Side-chain swaps in a minibinder against a sulfur carrier protein

The starting design was a 90-residue minibinder that laid two helices and their connecting loop against the molybdopterin synthase sulfur carrier subunit from Halobacteria. All structures and binding effects described here are model predictions, and experiments might show something different.

Target sequence: MHVAFVTYATIRDSIGEKRLEREFESGTTVGAALTALADEYENLGPLLFDSDGDLRPNVNVLVDEENVRNGEGPATVLSDGATVSLAPGVAGGRR

Starting binder sequence: DRELFKEIFKKEGPKEAFKVAAEEYGLGSLMDKIEEIAAKLPEDKRKIVEEDLDDAGRFFIAVMDNVPNPEEMAKILLEDVLKEVEELAQ

Predicted starting complex, target first:
Amino acid sequence: MHVAFVTYATIRDSIGEKRLEREFESGTTVGAALTALADEYENLGPLLFDSDGDLRPNVNVLVDEENVRNGEGPATVLSDGATVSLAPGVAGGRR
Amino acid sequence: DRELFKEIFKKEGPKEAFKVAAEEYGLGSLMDKIEEIAAKLPEDKRKIVEEDLDDAGRFFIAVMDNVPNPEEMAKILLEDVLKEVEELAQ
């Protein structure tokens, strides 16, 4: 299963690439794919995950231009040819 | 205003929606800088910048309802596009 990543801001800086591609087993979730990606890039993990290993609630993740928070969150299952877009969280007290 | 940005996205496309949002958030000078540098690029590289702005616009529209500070999100995305356009200009 082929997955493309599009990265922004500090996430892009931590990877060194705007766009990259990886292969995963069928049925892989976006959360599992991001965990695997963080294993490759030493500075990426702290940007994506808290100390418990959970995806930070303020990190912005899209699967095929759909915000995962509108659906299954990190449990969202990826399809072959999916695009995962990533941007860091923004500071603020707004709800 | 979210409804305005979604309307422009449908009618004009993601780049134009993002440009209007940037202006509403006081980020017009950042957008102007991106466009100024892009205008000096060869056409193939200008098309890359247009695609990057479209992608950033789609991202912004997809997340703006869920982020605590959509102004700061727009700034982060624009700064990322600026970095790309500066690299293309080297």

On the binder's fourth helix, Phe59 rested on a patch of target strands formed by Tyr8, Asn60, Leu62, Ser85, Leu86 and Ala87, while Asp52 and Asp55 paired with the target's Arg19. The binder's loop and the start of its fifth helix covered the target's Val90. Farther along that helix, Asp80 packed against the target's Tyr8, hydrogen-bonded to the backbone of Ala9, and formed salt bridges with Arg12 and Lys18. Its own backbone also hydrogen-bonded to Arg12. Each mutant was built on the running best, and its swaps were kept only if predicted binding improved.

The D80E mutant was predicted to bind the target far less tightly than the starting design. The contacts of Asp80 gave way to a complex with no reliable arrangement. Glutamate keeps the charge but adds a methylene group, which suggested that side-chain length mattered here.

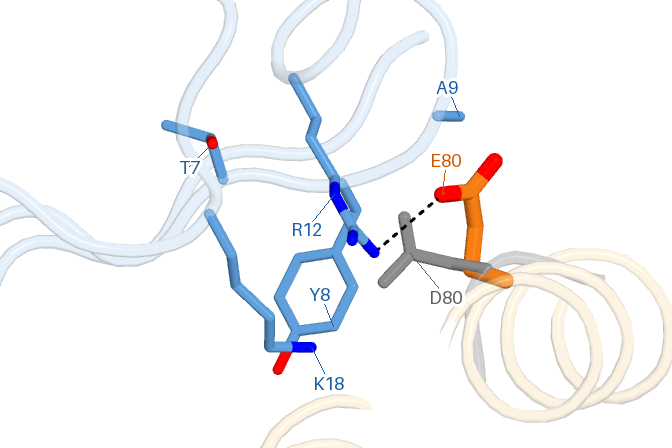
The binder's D80E swap, with the old side chain in gray, the new one in orange, and target residues Thr7, Tyr8, Ala9, Arg12 and Lys18 in blue. These views use one predicted model apiece and draw its polar contacts as dashes; the text goes by what most predictions agree on, which may be fewer bonds.

Predicted affinity for the M73E/D80N mutant went down sharply. One swap put a charge where the binder's Met73 had packed against the target's Val90, and the other removed the charge that paired with Arg12 and Lys18. The binder could not be placed with confidence, and either change might have been responsible.

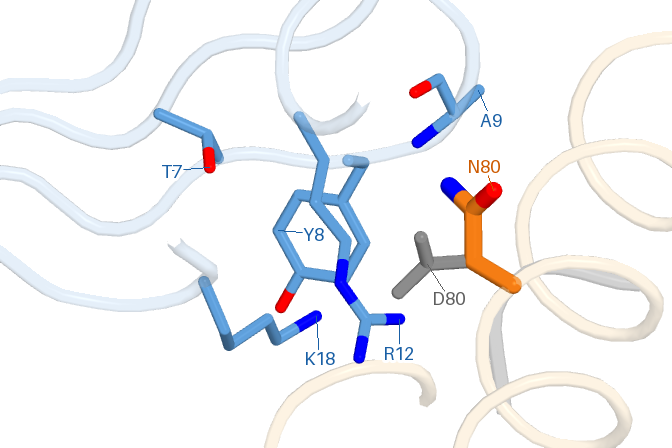
D80N, with the mutant laid onto the earlier pose, beside target Tyr8, Ala9, Arg12 and Lys18.

With D80F introduced, the computed affinity fell steeply, and again no dependable binding geometry emerged. A phenyl ring can reproduce neither the salt bridges nor the side-chain hydrogen bond of aspartate, and it was probably too bulky for this polar site.

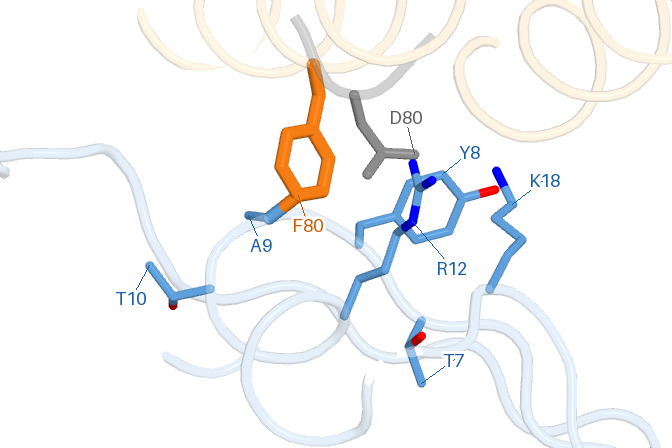
D80F among target Tyr8, Ala9, Thr10, Arg12 and Lys18.

The modelled complex with the V63I/I76V mutant was less tight than that of the running best. The binder's Ile63, like the valine before it, only grazed the target's Asn60, Leu62 and Asn67. Shortening binder residue 76 moved its packing from the target's Pro88 to Val90, which lost contact with the binder's Pro68. That rearrangement may have been the cost, although the swaps were not tested separately.

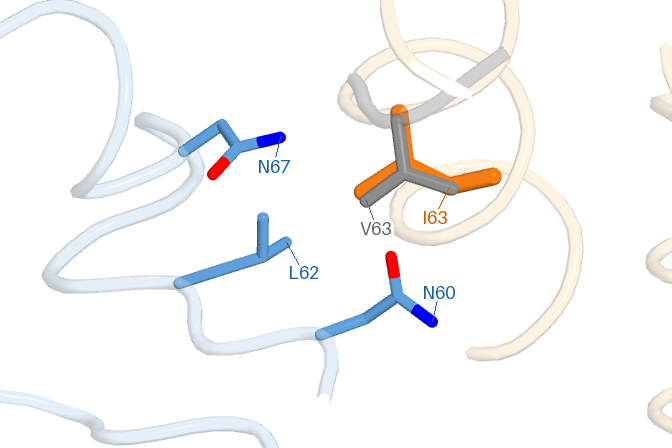
V63I near target Asn60, Leu62 and Asn67.

Predicted affinity for the D55A/N66Q mutant went up, making it the running best. The binder's Ala55 gave up the salt bridge to the target's Arg19 and merely brushed Tyr8. In the binder's loop, Gln66 kept the hydrogen bond to the target's Asn67, packed against that residue, and added a hydrogen bond to Asn70. The longer amide's reach was a plausible benefit, but the credit belonged to the pair.

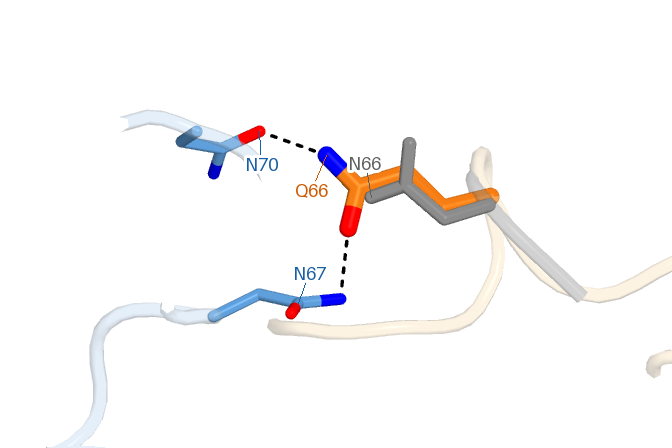
N66Q beside target Asn67 and Asn70.

With D80F/E84W introduced, the expected affinity fell a long way, and the binder had no convincing placement. Its Glu84 had been only lightly in contact with the target's Arg12 and Lys18 in the running best. Since D80F had been very damaging alone, losing the aspartate was probably explanation enough.

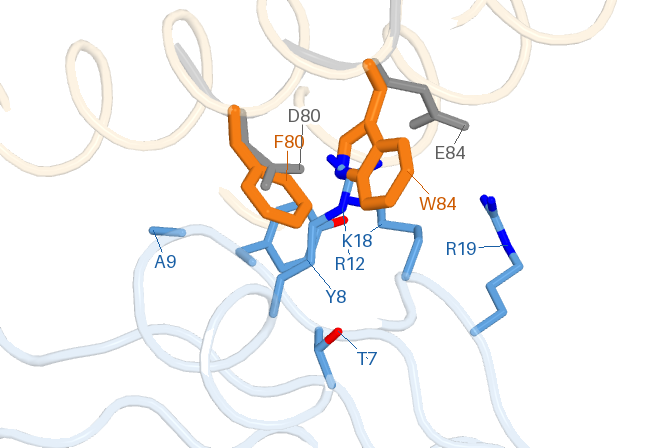
D80F/E84W, laid onto the earlier pose, near target Tyr8, Ala9, Arg12, Lys18 and Arg19.

The A56P/E72T mutant was predicted to bind much less tightly than the running best. The contacts did not explain this: binder residue 56 still skimmed the target's Tyr8, residue 72 still lay against the target's Val90, and the binder's Glu84 gained a salt bridge to Arg19. Proline lacks a backbone amide hydrogen and may have strained the fourth helix, though its effect was not isolated.

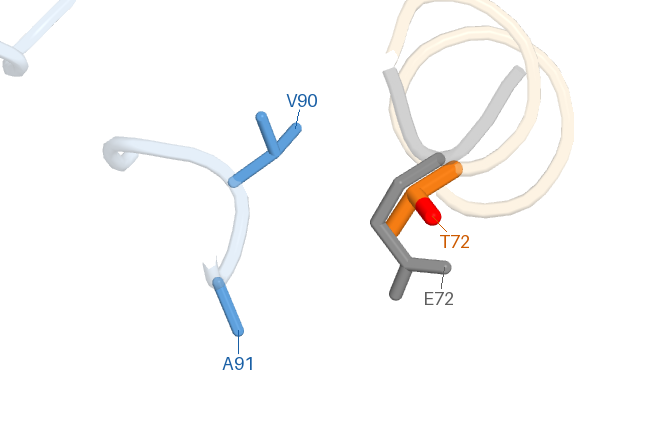
E72T next to target Val90 and Ala91.

Computed affinity for the V81Q mutant went up, and this swap joined D55A/N66Q in the running best. Neither valine nor glutamine at this fifth-helix position made lasting contact with the target. Elsewhere, the binder's Asp52 gained packing against the target's Lys18, as did the binder's Asp80 against Ala9. The benefit therefore seemed indirect, perhaps a small shift in how the helices sat.

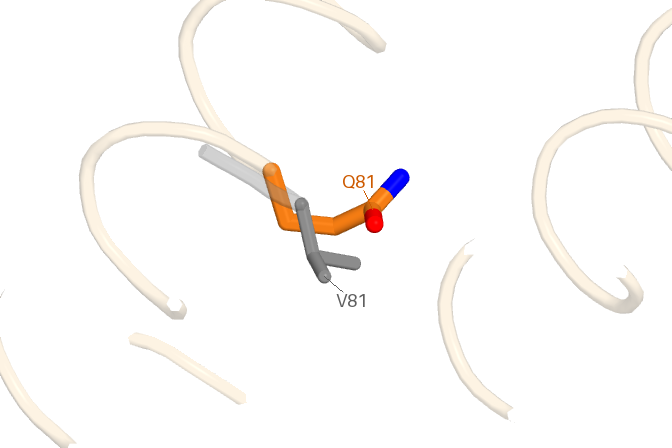
V81Q, with no target residue close enough to be drawn.

With L77W introduced, the modelled affinity fell sharply. The binder's Leu77 had packed against the target's Tyr8, whereas the mutant gave no trustworthy complex. The much larger indole ring probably could not fit the space that leucine occupied.

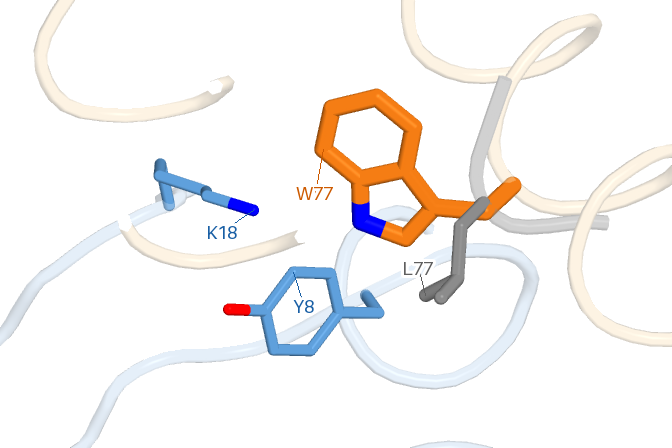
L77W, laid onto the earlier pose, beside target Tyr8 and Lys18.

The predicted complex with the D80T mutant was less tight than that of the running best. Threonine kept the packing against the target's Tyr8 and the hydrogen bond to the Ala9 backbone, but now only packed against Arg12. A backbone hydrogen bond that the binder's Ala55 made to Tyr8 in the running best also disappeared. New packing by the binder's Met73 and Ile76 apparently could not offset the lost polar bonds.

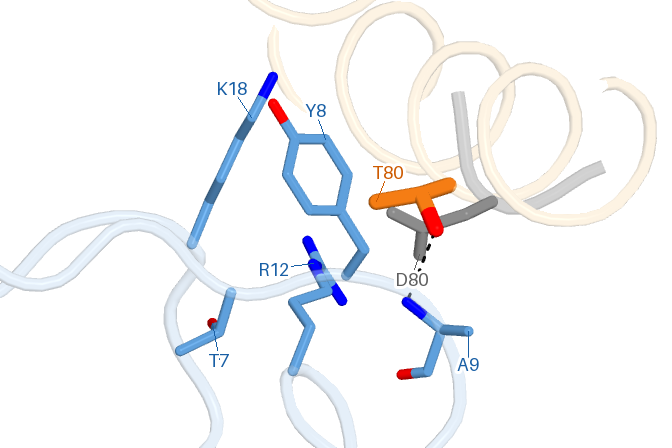
D80T among target Thr7, Tyr8, Ala9, Arg12 and Lys18.

Predicted affinity for D80E, now made on the updated running best, went down steeply. This time glutamate reached both the target's Ala9 backbone and the charge of Arg12. However, it lost the packing against Tyr8 and Ala9 and its own backbone hydrogen bond to Arg12, and the binder's Ala55 lost its bond to Tyr8. The longer side chain seemed to prevent close seating.

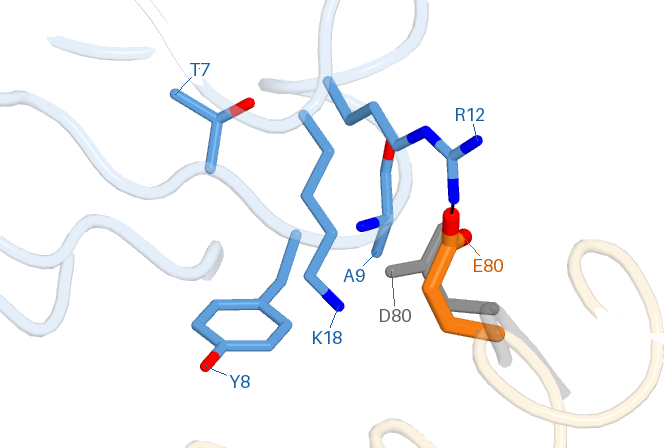
D80E facing target Thr7, Tyr8, Ala9, Arg12 and Lys18.

With F59Y/L77M introduced, the computed affinity fell greatly. The binder's Tyr59 hydrogen-bonded to the backbone of the target's Asn60 but no longer packed against Asn60 or Leu86. Met77 kept leucine's contact with the target's Tyr8, while the binder's Pro68 came away from Val90. The added hydroxyl may have displaced the ring, although methionine could have contributed.

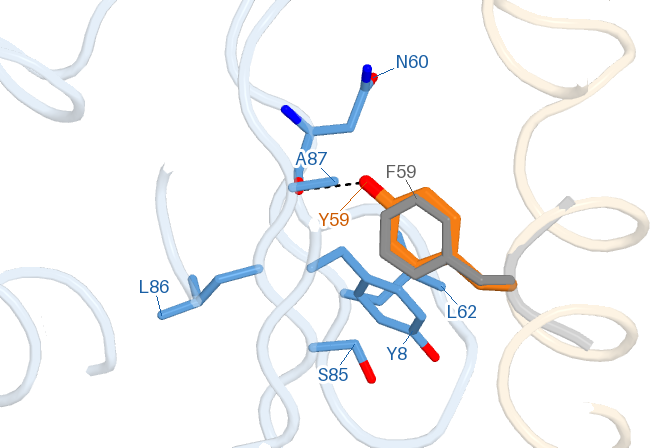
F59Y against target Tyr8, Asn60, Leu62, Ser85, Leu86 and Ala87.

The D52E mutant was expected to bind less tightly than the running best. The binder's Asp52 had packed against the target's Lys18 and paired with Arg19, but glutamate hardly met either, and the bond from the binder's Ala55 to Tyr8 was lost. Here too, matching the charge appeared insufficient without matching the length.

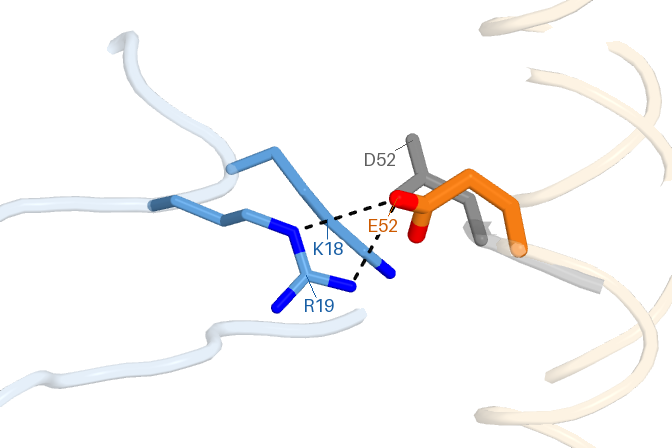
D52E near target Lys18 and Arg19.

Modelled affinity for the F59D/E84Q mutant went down a long way. The binder's Asp59 hydrogen-bonded to the target's Tyr8 and Ser85, but of phenylalanine's broad packing it kept only the contact with Tyr8. Binder residue 84 went from a glancing contact to packing against the target's Lys18. Uncovering the largely nonpolar strand patch was the likelier cause, though the paired swaps left this uncertain.

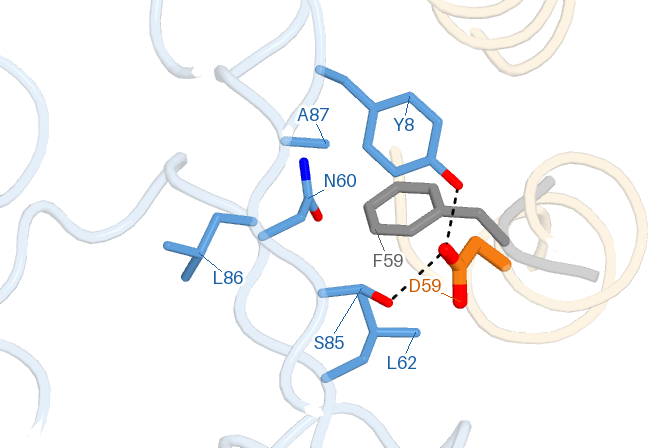
F59D facing target Tyr8, Asn60, Leu62, Ser85, Leu86 and Ala87.

With A56V/D80T introduced, the predicted affinity fell heavily. The binder's Val56 packed against the target's Tyr8, which alanine had only skimmed, while Thr80 kept the hydrogen bond to Ala9 but lost hold of Arg12. The binder's Phe59 also lifted from the target's Asn60 and Leu86. The drop exceeded that of D80T alone, suggesting that the branched valine crowded the interface despite some new contacts elsewhere.

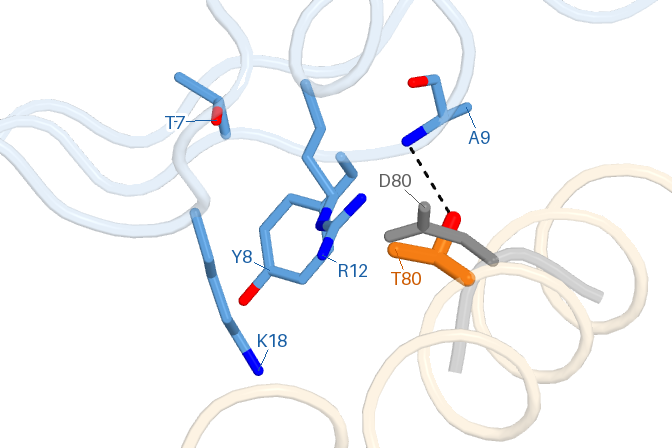
D80T in the A56V/D80T mutant, beside target Tyr8, Ala9, Arg12 and Lys18.

The computed complex with the D52G/A55D mutant was less tight than that of the running best. The binder's Gly52 gave up the packing against the target's Lys18 and the salt bridge to Arg19. The restored Asp55 paired with Arg19, as did the binder's Glu84, but Asp80 lost its packing against the target's Ala9. Relocating the charge apparently did not replace Asp52, and glycine may also have loosened the helix.

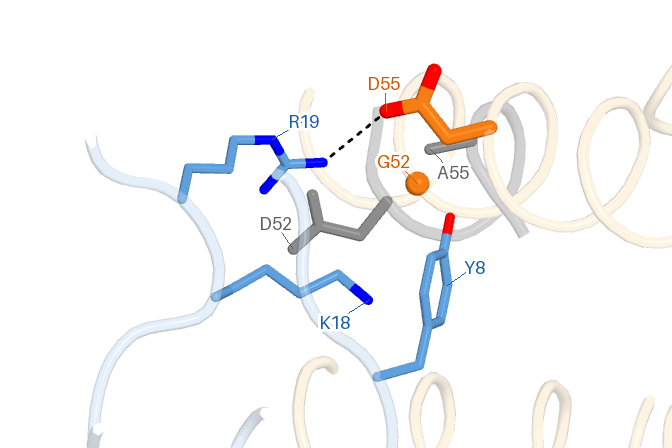
D52G/A55D near target Tyr8, Lys18 and Arg19.

The best design overall was D55A/N66Q/V81Q, which had a confidently modelled interface and was predicted to bind more tightly than the start.

Final binder sequence: DRELFKEIFKKEGPKEAFKVAAEEYGLGSLMDKIEEIAAKLPEDKRKIVEEDLDAAGRFFIAVMDQVPNPEEMAKILLEDQLKEVEELAQ

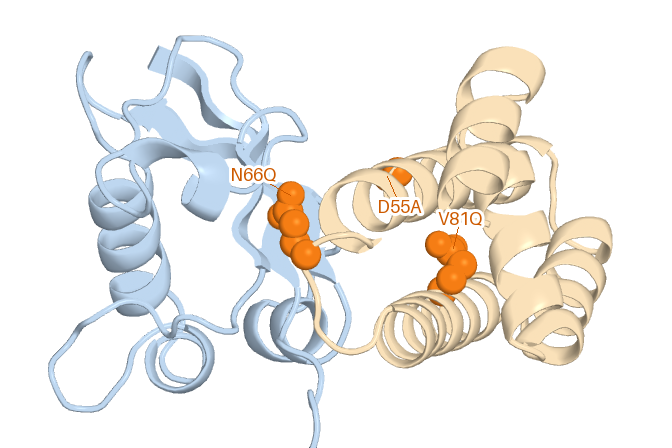
The whole final complex, with the target in pale blue, the binder in pale orange, and side chains that differ from the start as orange spheres.

Against this target, the predictions favored a binder anchored by aspartate at position 80, whose short, charged side chain met the target's Tyr8, Ala9 and Arg12 together. Every replacement tried there lowered predicted affinity, including glutamate. They also favored aspartate at 52 beside the target's Lys18 and Arg19, leucine at 77 against Tyr8, and, on the evidence of paired swaps, phenylalanine at 59 across the strand patch.

Around this core, the preferred design kept Pro68 and Met73 on the target's Val90, combined alanine at 55 with glutamine at 66, and carried glutamine at 81 just outside the interface. The predictions argued against longer acids at 52 or 80 and bulky rings at 77 or 80. Less directly, they argued against polar groups at 59 and against proline or a branched side chain at 56.